# Nanobody mutations against an F5/8 type C domain-containing protein

The target is an F5/8 type C domain-containing protein from Digenea.

Target sequence: MVLEIDRTTVSSVLNRDIKQFGKAHLFDGNPETCWSSDSGSPQWIHISLKSPECINAIRIQFQGGFSGLDTTLEAWNDNEFVGRGKDAKATVELFPKDTNVLQTLPVSLSEPFLHYRIVFHSTTDFYGRVIVYQLSLQQS

Starting nanobody, numbered sequentially along the chain: DVQLQASGGGSVQAGGSLRLSCVASQNLDIFSYMGWYRQVPGSQRERVALIHGGKMKVAGSVEGRFTISRDNAKNSIYLQMNNLKPEDSAVYYCRARARDSYWGQGTQVTVSS

The predicted pose of the binder on its target:
Amino acid sequence: MVLEIDRTTVSSVLNRDIKQFGKAHLFDGNPETCWSSDSGSPQWIHISLKSPECINAIRIQFQGGFSGLDTTLEAWNDNEFVGRGKDAKATVELFPKDTNVLQTLPVSLSEPFLHYRIVFHSTTDFYGRVIVYQLSLQQS
Amino acid sequence: DVQLQASGGGSVQAGGSLRLSCVASQNLDIFSYMGWYRQVPGSQRERVALIHGGKMKVAGSVEGRFTISRDNAKNSIYLQMNNLKPEDSAVYYCRARARDSYWGQGTQVTVSS
Repeated sequence: MVLEIDRTTVSSVLNRDIKQFGKAHLFDGNPETCWSSDSGSPQWIHISLKSPECINAIRIQFQGGFSGLDTTLEAWNDNEFVGRGKDAKATVELFPKDTNVLQTLPVSLSEPFLHYRIVFHSTTDFYGRVIVYQLSLQQS
Repeated sequence: DVQLQASGGGSVQAGGSLRLSCVASQNLDIFSYMGWYRQVPGSQRERVALIHGGKMKVAGSVEGRFTISRDNAKNSIYLQMNNLKPEDSAVYYCRARARDSYWGQGTQVTVSS
């Protein structure tokens, strides 16, 4: 099953260096490249799909020491530009491990959504940074 | 329901030591992570120590001075604070996270010059 992504946005990019640390590295299949956020909380990744799809898991690979801690998945269908937490129709708590291994985070959602946003309210880095080498949404 | 009881705060001179304790009403293995936070009036709580996935880490500002530990038999986590400085003065809160987040009631640490 292949989810078709319309757009991805992120909260920040380290030193605004989109070439080295930008969001494109989330999906490029290159284990040496990553999205790296700036300091501060929260950090987030927003994925807009071309059509509403139901997901049952998130697969994510962090840099050890820069993993999500207090982490939620927000989901909604309205085609709002800003896609904030108060607009979410569903919110799911995620419990990532601080590891550099690709991990599967189960998601319990009962319906399809157009928009998914992973919000790192805090990270295992004490300055709030998060580093992600790979990310995918696993379709139900 | 989970209860966290924090203790061990007090007043010490700069350079002194204190050990904070936090006792949980349940086995520590139910928590995805545990930690210590501190807060001065008018500021947000700041995380100073974390136990997550068996790894124990402290904030850079207290590295080499603070150590977090756990004792599963006593359902307890600890914060050993050495070489205390006046800027370490705060209310210290323990936290444990499962589905919900649980906080201890806080314990005051005051470090005088």

All structures and binding effects here are computed predictions, not experimental measurements.

## Ser32Asn and Leu50Ser

In the binder, Ser32 of CDR1 grazes the target's Phe95, while Leu50 of CDR2 rests against the target's Leu69 and Thr124. What happens when they become asparagine and serine?

Computed binding goes down sharply, and the complex cannot be modelled reliably. Serine probably leaves a gap where leucine covered nonpolar surface, although either mutation could be responsible. The starting sequence remains the working design.

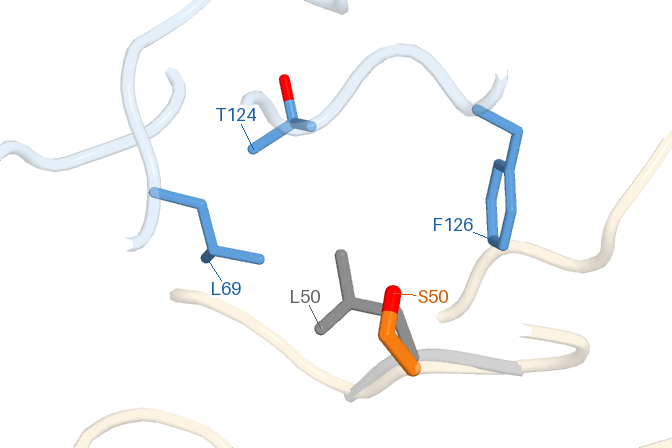
Leu50Ser overlaid on the earlier pose near target Leu69, Thr124 and Phe126, with the old side chain gray, the new one orange and target residues blue. These views use one predicted model apiece and draw its polar contacts as dashes; the text counts only contacts that most of the models share.

## Tyr33Phe

The binder's Tyr33, in CDR1, lies against the target's Leu69 and Asp70 and hydrogen-bonds to Asp70. How does the design fare without its hydroxyl?

Predicted affinity is much lower, with no dependable binding arrangement. The starting interface may rely on that hydrogen bond, which phenylalanine cannot make. Tyrosine stays.

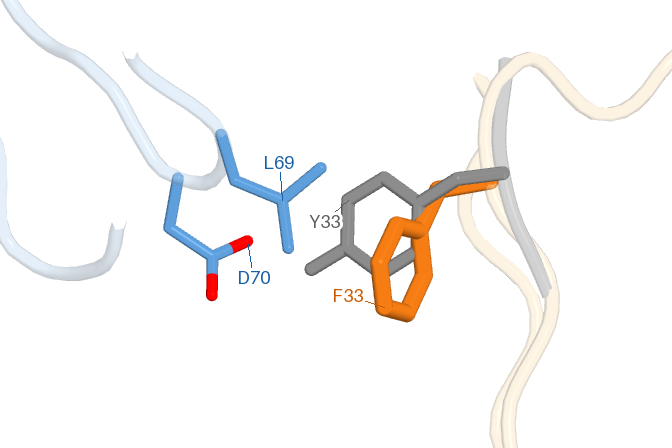
Tyr33Phe overlaid on the earlier pose, with target Leu69 and Asp70.

## Arg99Ser

Arg99, in the binder's CDR3, only brushes the target's Phe95. What does a small, neutral serine do here?

The mutation is predicted to impair binding severely, and the nanobody's placement becomes uncertain. So faint a contact does not explain the loss. Arginine might support the loop's shape or supply useful charge, and it is retained.

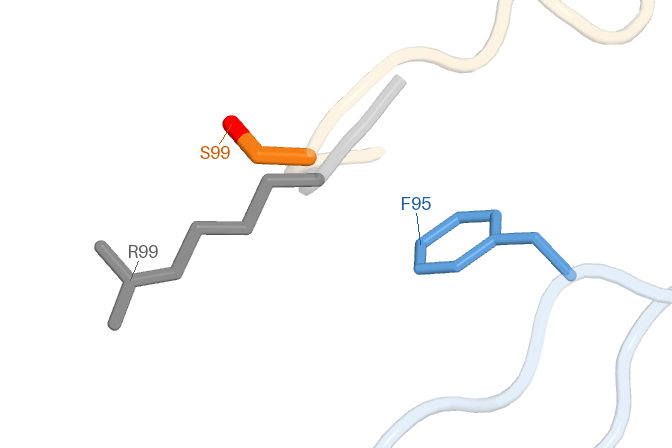
Arg99Ser overlaid on the earlier pose, with target Phe95.

## Ser32Tyr and Lys55Arg

The binder's Ser32 hardly reaches the target's Phe95, and its Lys55, in CDR2, hydrogen-bonds to the backbone of the target's Asp98. What follows from tyrosine and arginine at these positions?

Predicted affinity increases greatly, and this becomes the working design. Tyr32 nestles against the target's Leu69, Phe95 and Pro96 and hydrogen-bonds to the Pro96 backbone. Arg55 keeps the backbone bond to Asp98 and adds a salt bridge, while the binder's His52 loses touch with the target's Lys97. The ring plausibly covers a nonpolar patch that serine left open, but the two mutations' contributions cannot be separated.

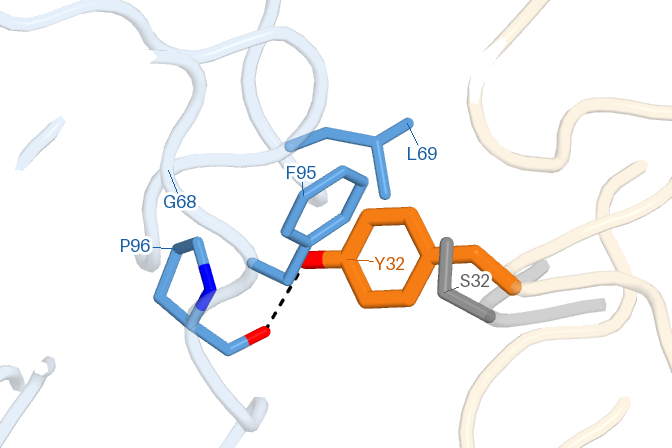
Ser32Tyr with target Gly68, Leu69, Phe95 and Pro96.

## Arg97Lys

The binder's Arg97, in CDR3, forms salt bridges with the target's Asp70 and Glu93. How does lysine, with the same charge on a smaller tip, compare?

Computed binding goes up, so Lys97 joins the working design. It pairs with Glu93 alone. The binder's Tyr33 and Arg95 already engage Asp70, so that bridge may have been dispensable, though the contacts do not show why lysine is preferred.

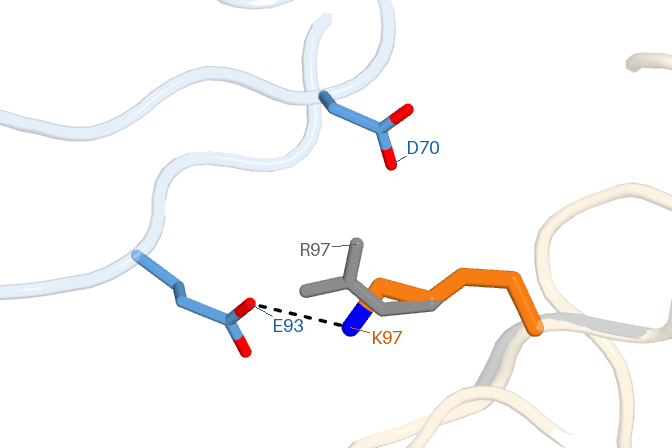
Arg97Lys with target Asp70 and Glu93.

## Tyr33Phe in the updated design

The binder's Tyr33 still touches the target's Leu69 and Asp70 and hydrogen-bonds to the latter. What does removing the hydroxyl do with Tyr32, Arg55 and Lys97 in place?

Predicted affinity is essentially unchanged. Phe33 keeps the packing and gives up only the hydrogen bond. The intervening mutations may secure the interface well enough to tolerate a loss that the starting design could not. The working design keeps tyrosine.

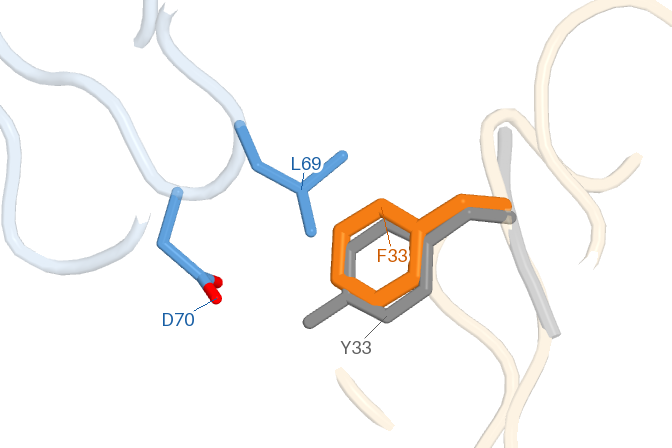
Tyr33Phe with target Leu69 and Asp70.

## Tyr33Trp and Arg99Trp

Binder Tyr33 sits on the target's Leu69 and Asp70, bonding to Asp70, and binder Arg99 now skims the target's Glu93. What is the effect of tryptophan at both sites?

In predicted binding, the design scores far below the working design and is set aside. Trp33 keeps the packing without the hydrogen bond, and Trp99 leans on the target's Phe95. Meanwhile, the binder's Tyr32 loses its contact with Leu69 and its bond to the Pro96 backbone. The bulky rings may displace Tyr32, or the loss of Arg99 may matter in itself.

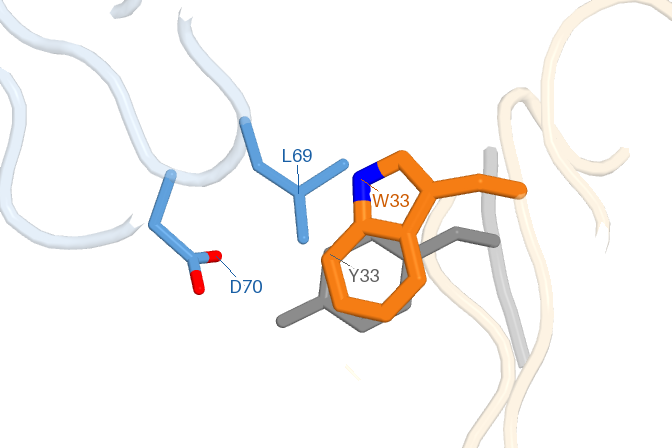
Tyr33Trp with target Leu69 and Asp70.

## Tyr32Asn and Arg99Asn

The binder's Tyr32 covers the target's Leu69, Phe95 and Pro96 and bonds to the Pro96 backbone, whereas its Arg99 has only a glancing contact with Glu93. How does asparagine serve in both places?

Computed binding drops steeply, no trustworthy complex emerges, and the pair is discarded. Asparagine can hydrogen-bond but lacks a ring's broad surface, which probably matters at position 32. Since replacing Arg99 alone was damaging earlier, it may share the blame.

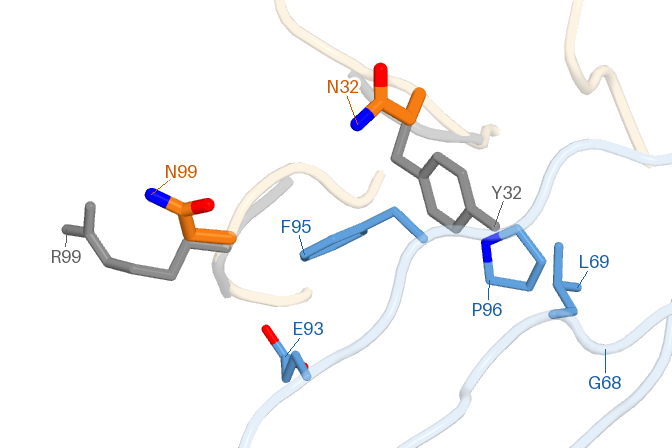
Tyr32Asn and Arg99Asn overlaid on the earlier pose, with target Gly68, Leu69, Glu93, Phe95 and Pro96.

## Arg95Glu

Arg95, in the binder's CDR3, makes a salt bridge with the target's Asp70. What comes of reversing its charge?

Predicted affinity decreases, so arginine stays. Glu95 makes no lasting contact with the target, as might be expected of an acid near Asp70. The binder's framework Arg47 takes up a salt bridge with Asp70 and loses its bond to the backbone of the target's Thr123. Binder Leu50 gains contact with target Phe126, and binder Lys57 loses its bridge to target Asp98. This rearrangement may compensate in part.

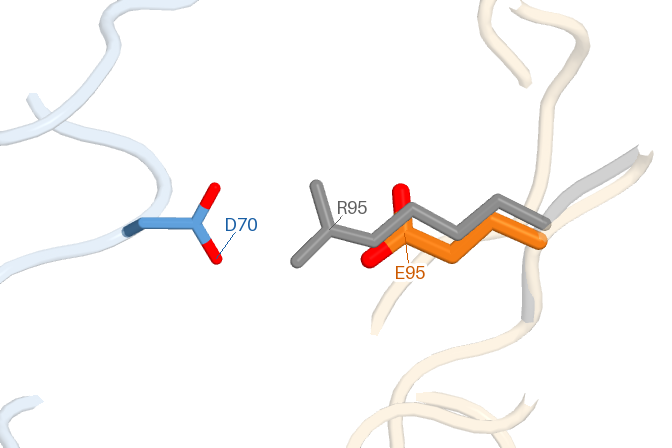
Arg95Glu with target Asp70.

## Leu50Ser and Arg55Phe

Binder Leu50 presses on the target's Leu69 and Thr124, while binder Arg55 by now scarcely touches the target's Asp98. What if they become serine and phenylalanine?

The pair is predicted to impair binding heavily and yields no credible docked structure. Neither mutation is kept. Both designs containing Ser50 fare badly, consistent with a need for leucine's nonpolar bulk, but each carries another mutation. Here, removing a positive charge near Asp98 could also contribute.

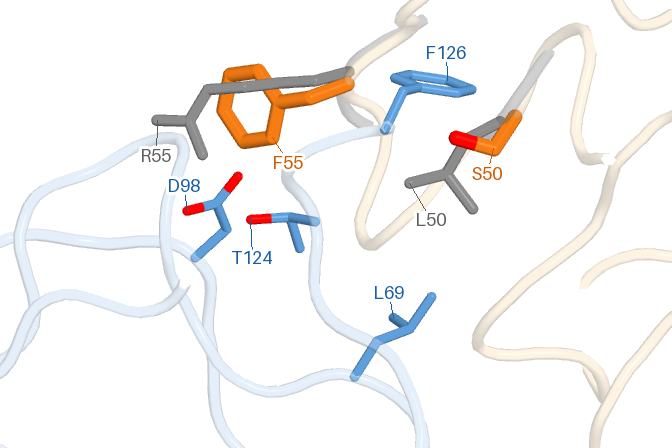
Arg55Phe and Leu50Ser overlaid on the earlier pose, with target Leu69, Asp98, Thr124 and Phe126.

## His52Phe

His52, in the binder's CDR2, rests on the target's Leu69. How does a larger, wholly nonpolar ring perform?

Predicted affinity is far lower, and histidine is retained. Phe52 actually touches more of the target, reaching Lys97, Asp98 and Thr124 as well as Leu69, but the binder's Tyr32 loses its hold on Leu69. The new ring may disturb its neighbor while covering polar groups that it cannot hydrogen-bond to.

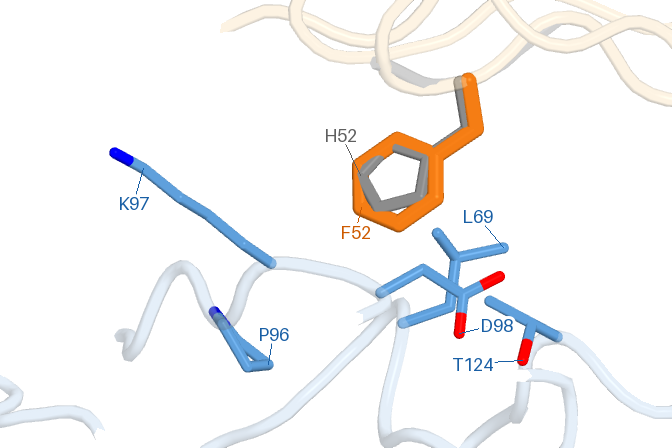
His52Phe with target Leu69, Pro96, Lys97, Asp98 and Thr124.

## Val58Leu

The binder's Val58, in CDR2, makes only marginal contact with the target's Phe126. What does the longer leucine change?

Computed binding goes down, and the mutation is dropped. Leu58 is just as peripheral to Phe126, so the contacts offer no explanation. Valine's branched shape may better suit the local backbone.

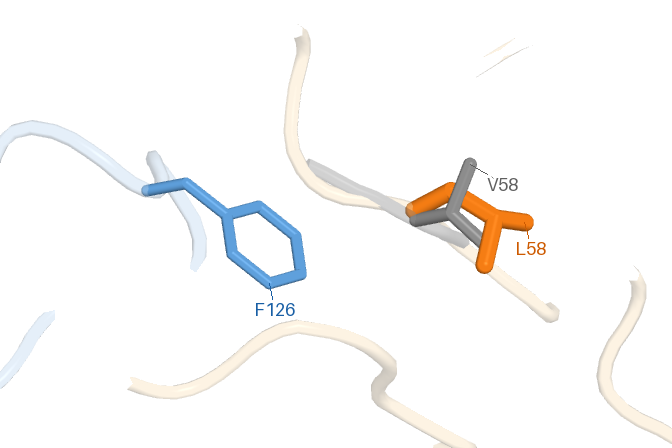
Val58Leu with target Phe126.

## Tyr32Phe

Binder Tyr32 lies across the target's Leu69, Phe95 and Pro96, with a hydrogen bond to the Pro96 backbone. What happens when only its hydroxyl is removed?

This design scores below the working design in predicted binding, so Tyr32 remains. Phe32 still meets Phe95 and Pro96 but loses both the hydrogen bond and Leu69, while the binder's His52 regains contact with the target's Lys97. The hydroxyl probably helps seat the ring across the whole patch.

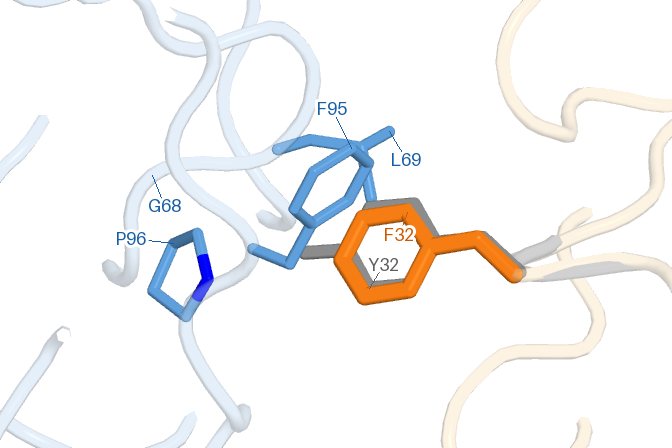
Tyr32Phe with target Gly68, Leu69, Phe95 and Pro96.

## Tyr33Leu

The binder's Tyr33 packs against the target's Leu69 and Asp70 and bonds to Asp70. How does a nonaromatic, hydrophobic side chain compare?

Predicted affinity decreases dramatically, leaving the binding mode unresolved. Phenylalanine is tolerated in this same background, so the missing hydroxyl alone is an unlikely cause. Leucine probably cannot reproduce the ring's flat shape and reach, and it is not adopted.

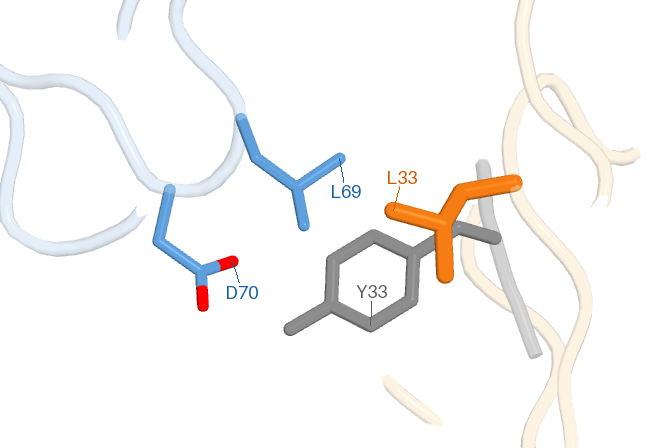
Tyr33Leu with target Leu69 and Asp70.

## His52Phe and Lys97His

Binder His52 contacts the target's Leu69, and binder Lys97 pairs with the target's Glu93. What results from phenylalanine and histidine, respectively?

Computed binding falls a long way, and no convincing interface forms. Histidine is shorter than lysine and mostly neutral, so it would probably lose the salt bridge. However, His52Phe is highly unfavorable alone, which leaves the cost of Lys97His unknown. The working design is unchanged.

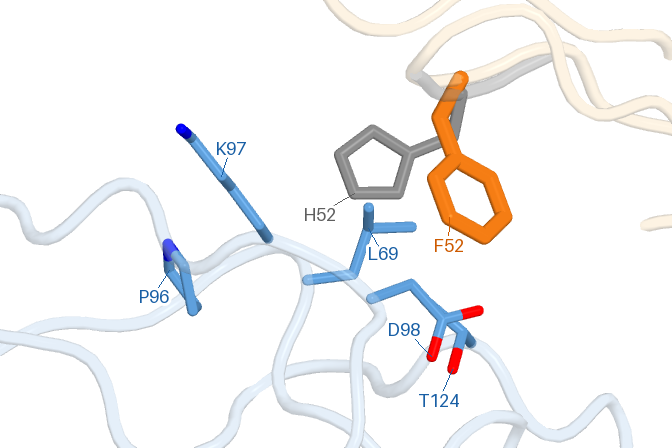
His52Phe overlaid on the earlier pose, with target Leu69, Pro96, Lys97, Asp98 and Thr124.

## Leu50Phe

The binder's Leu50 sits against the target's Leu69 and Thr124. What does a bigger hydrophobic side chain do there?

Predicted affinity is much lower, and the nanobody finds no reliable position on the target. The rigid ring may be too large for the space. Together with the serine designs, this suggests that size and shape matter here as well as hydrophobicity. Leucine stays.

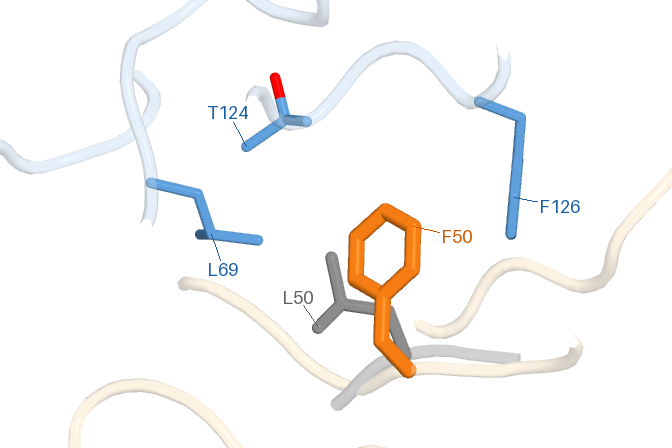
Leu50Phe overlaid on the earlier pose, with target Leu69, Thr124 and Phe126.

## The resulting nanobody

The best design carries Ser32Tyr, Lys55Arg and Arg97Lys. Its interface is modelled with confidence, and its predicted affinity is far higher than that of the starting nanobody.

Final sequence: DVQLQASGGGSVQAGGSLRLSCVASQNLDIFYYMGWYRQVPGSQRERVALIHGGRMKVAGSVEGRFTISRDNAKNSIYLQMNNLKPEDSAVYYCRAKARDSYWGQGTQVTVSS

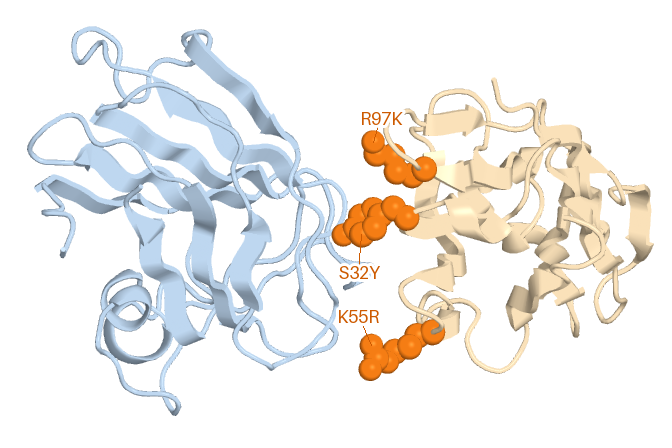
The whole final complex, with the target pale blue, the binder pale orange and the side chains that differ from the start as orange spheres.

## What this target wants from a binder

The predictions favor closely fitted side chains around the target's Leu69. Binder position 32 does best with tyrosine, which also covers the target's Phe95 and Pro96 and bonds to the backbone there. Position 33 favors a six-membered aromatic ring, with tyrosine the safer choice because phenylalanine is tolerated only in the improved background. Leu50 and His52 complete this cluster.

Around it, the predictions favor positive binder residues facing the target's acids: Arg95 with Asp70, Lys97 with Glu93, and Lys57 with Asp98. Binder Arg47, Lys57 and Ala59 also lie against the target's Phe126, and Arg47 bonds to the Thr123 backbone, although these positions were never mutated. Arg55 comes with the large predicted gain, but its own contribution is unresolved.

The predictions argue against phenylalanine at binder positions 50 and 52, leucine at 33 and 58, and an acid at 95. They also caution against replacing Arg99, despite its faint contact. Extra contacts are no guarantee of higher predicted affinity, particularly when they come at the expense of Tyr32's fit against the target's Leu69.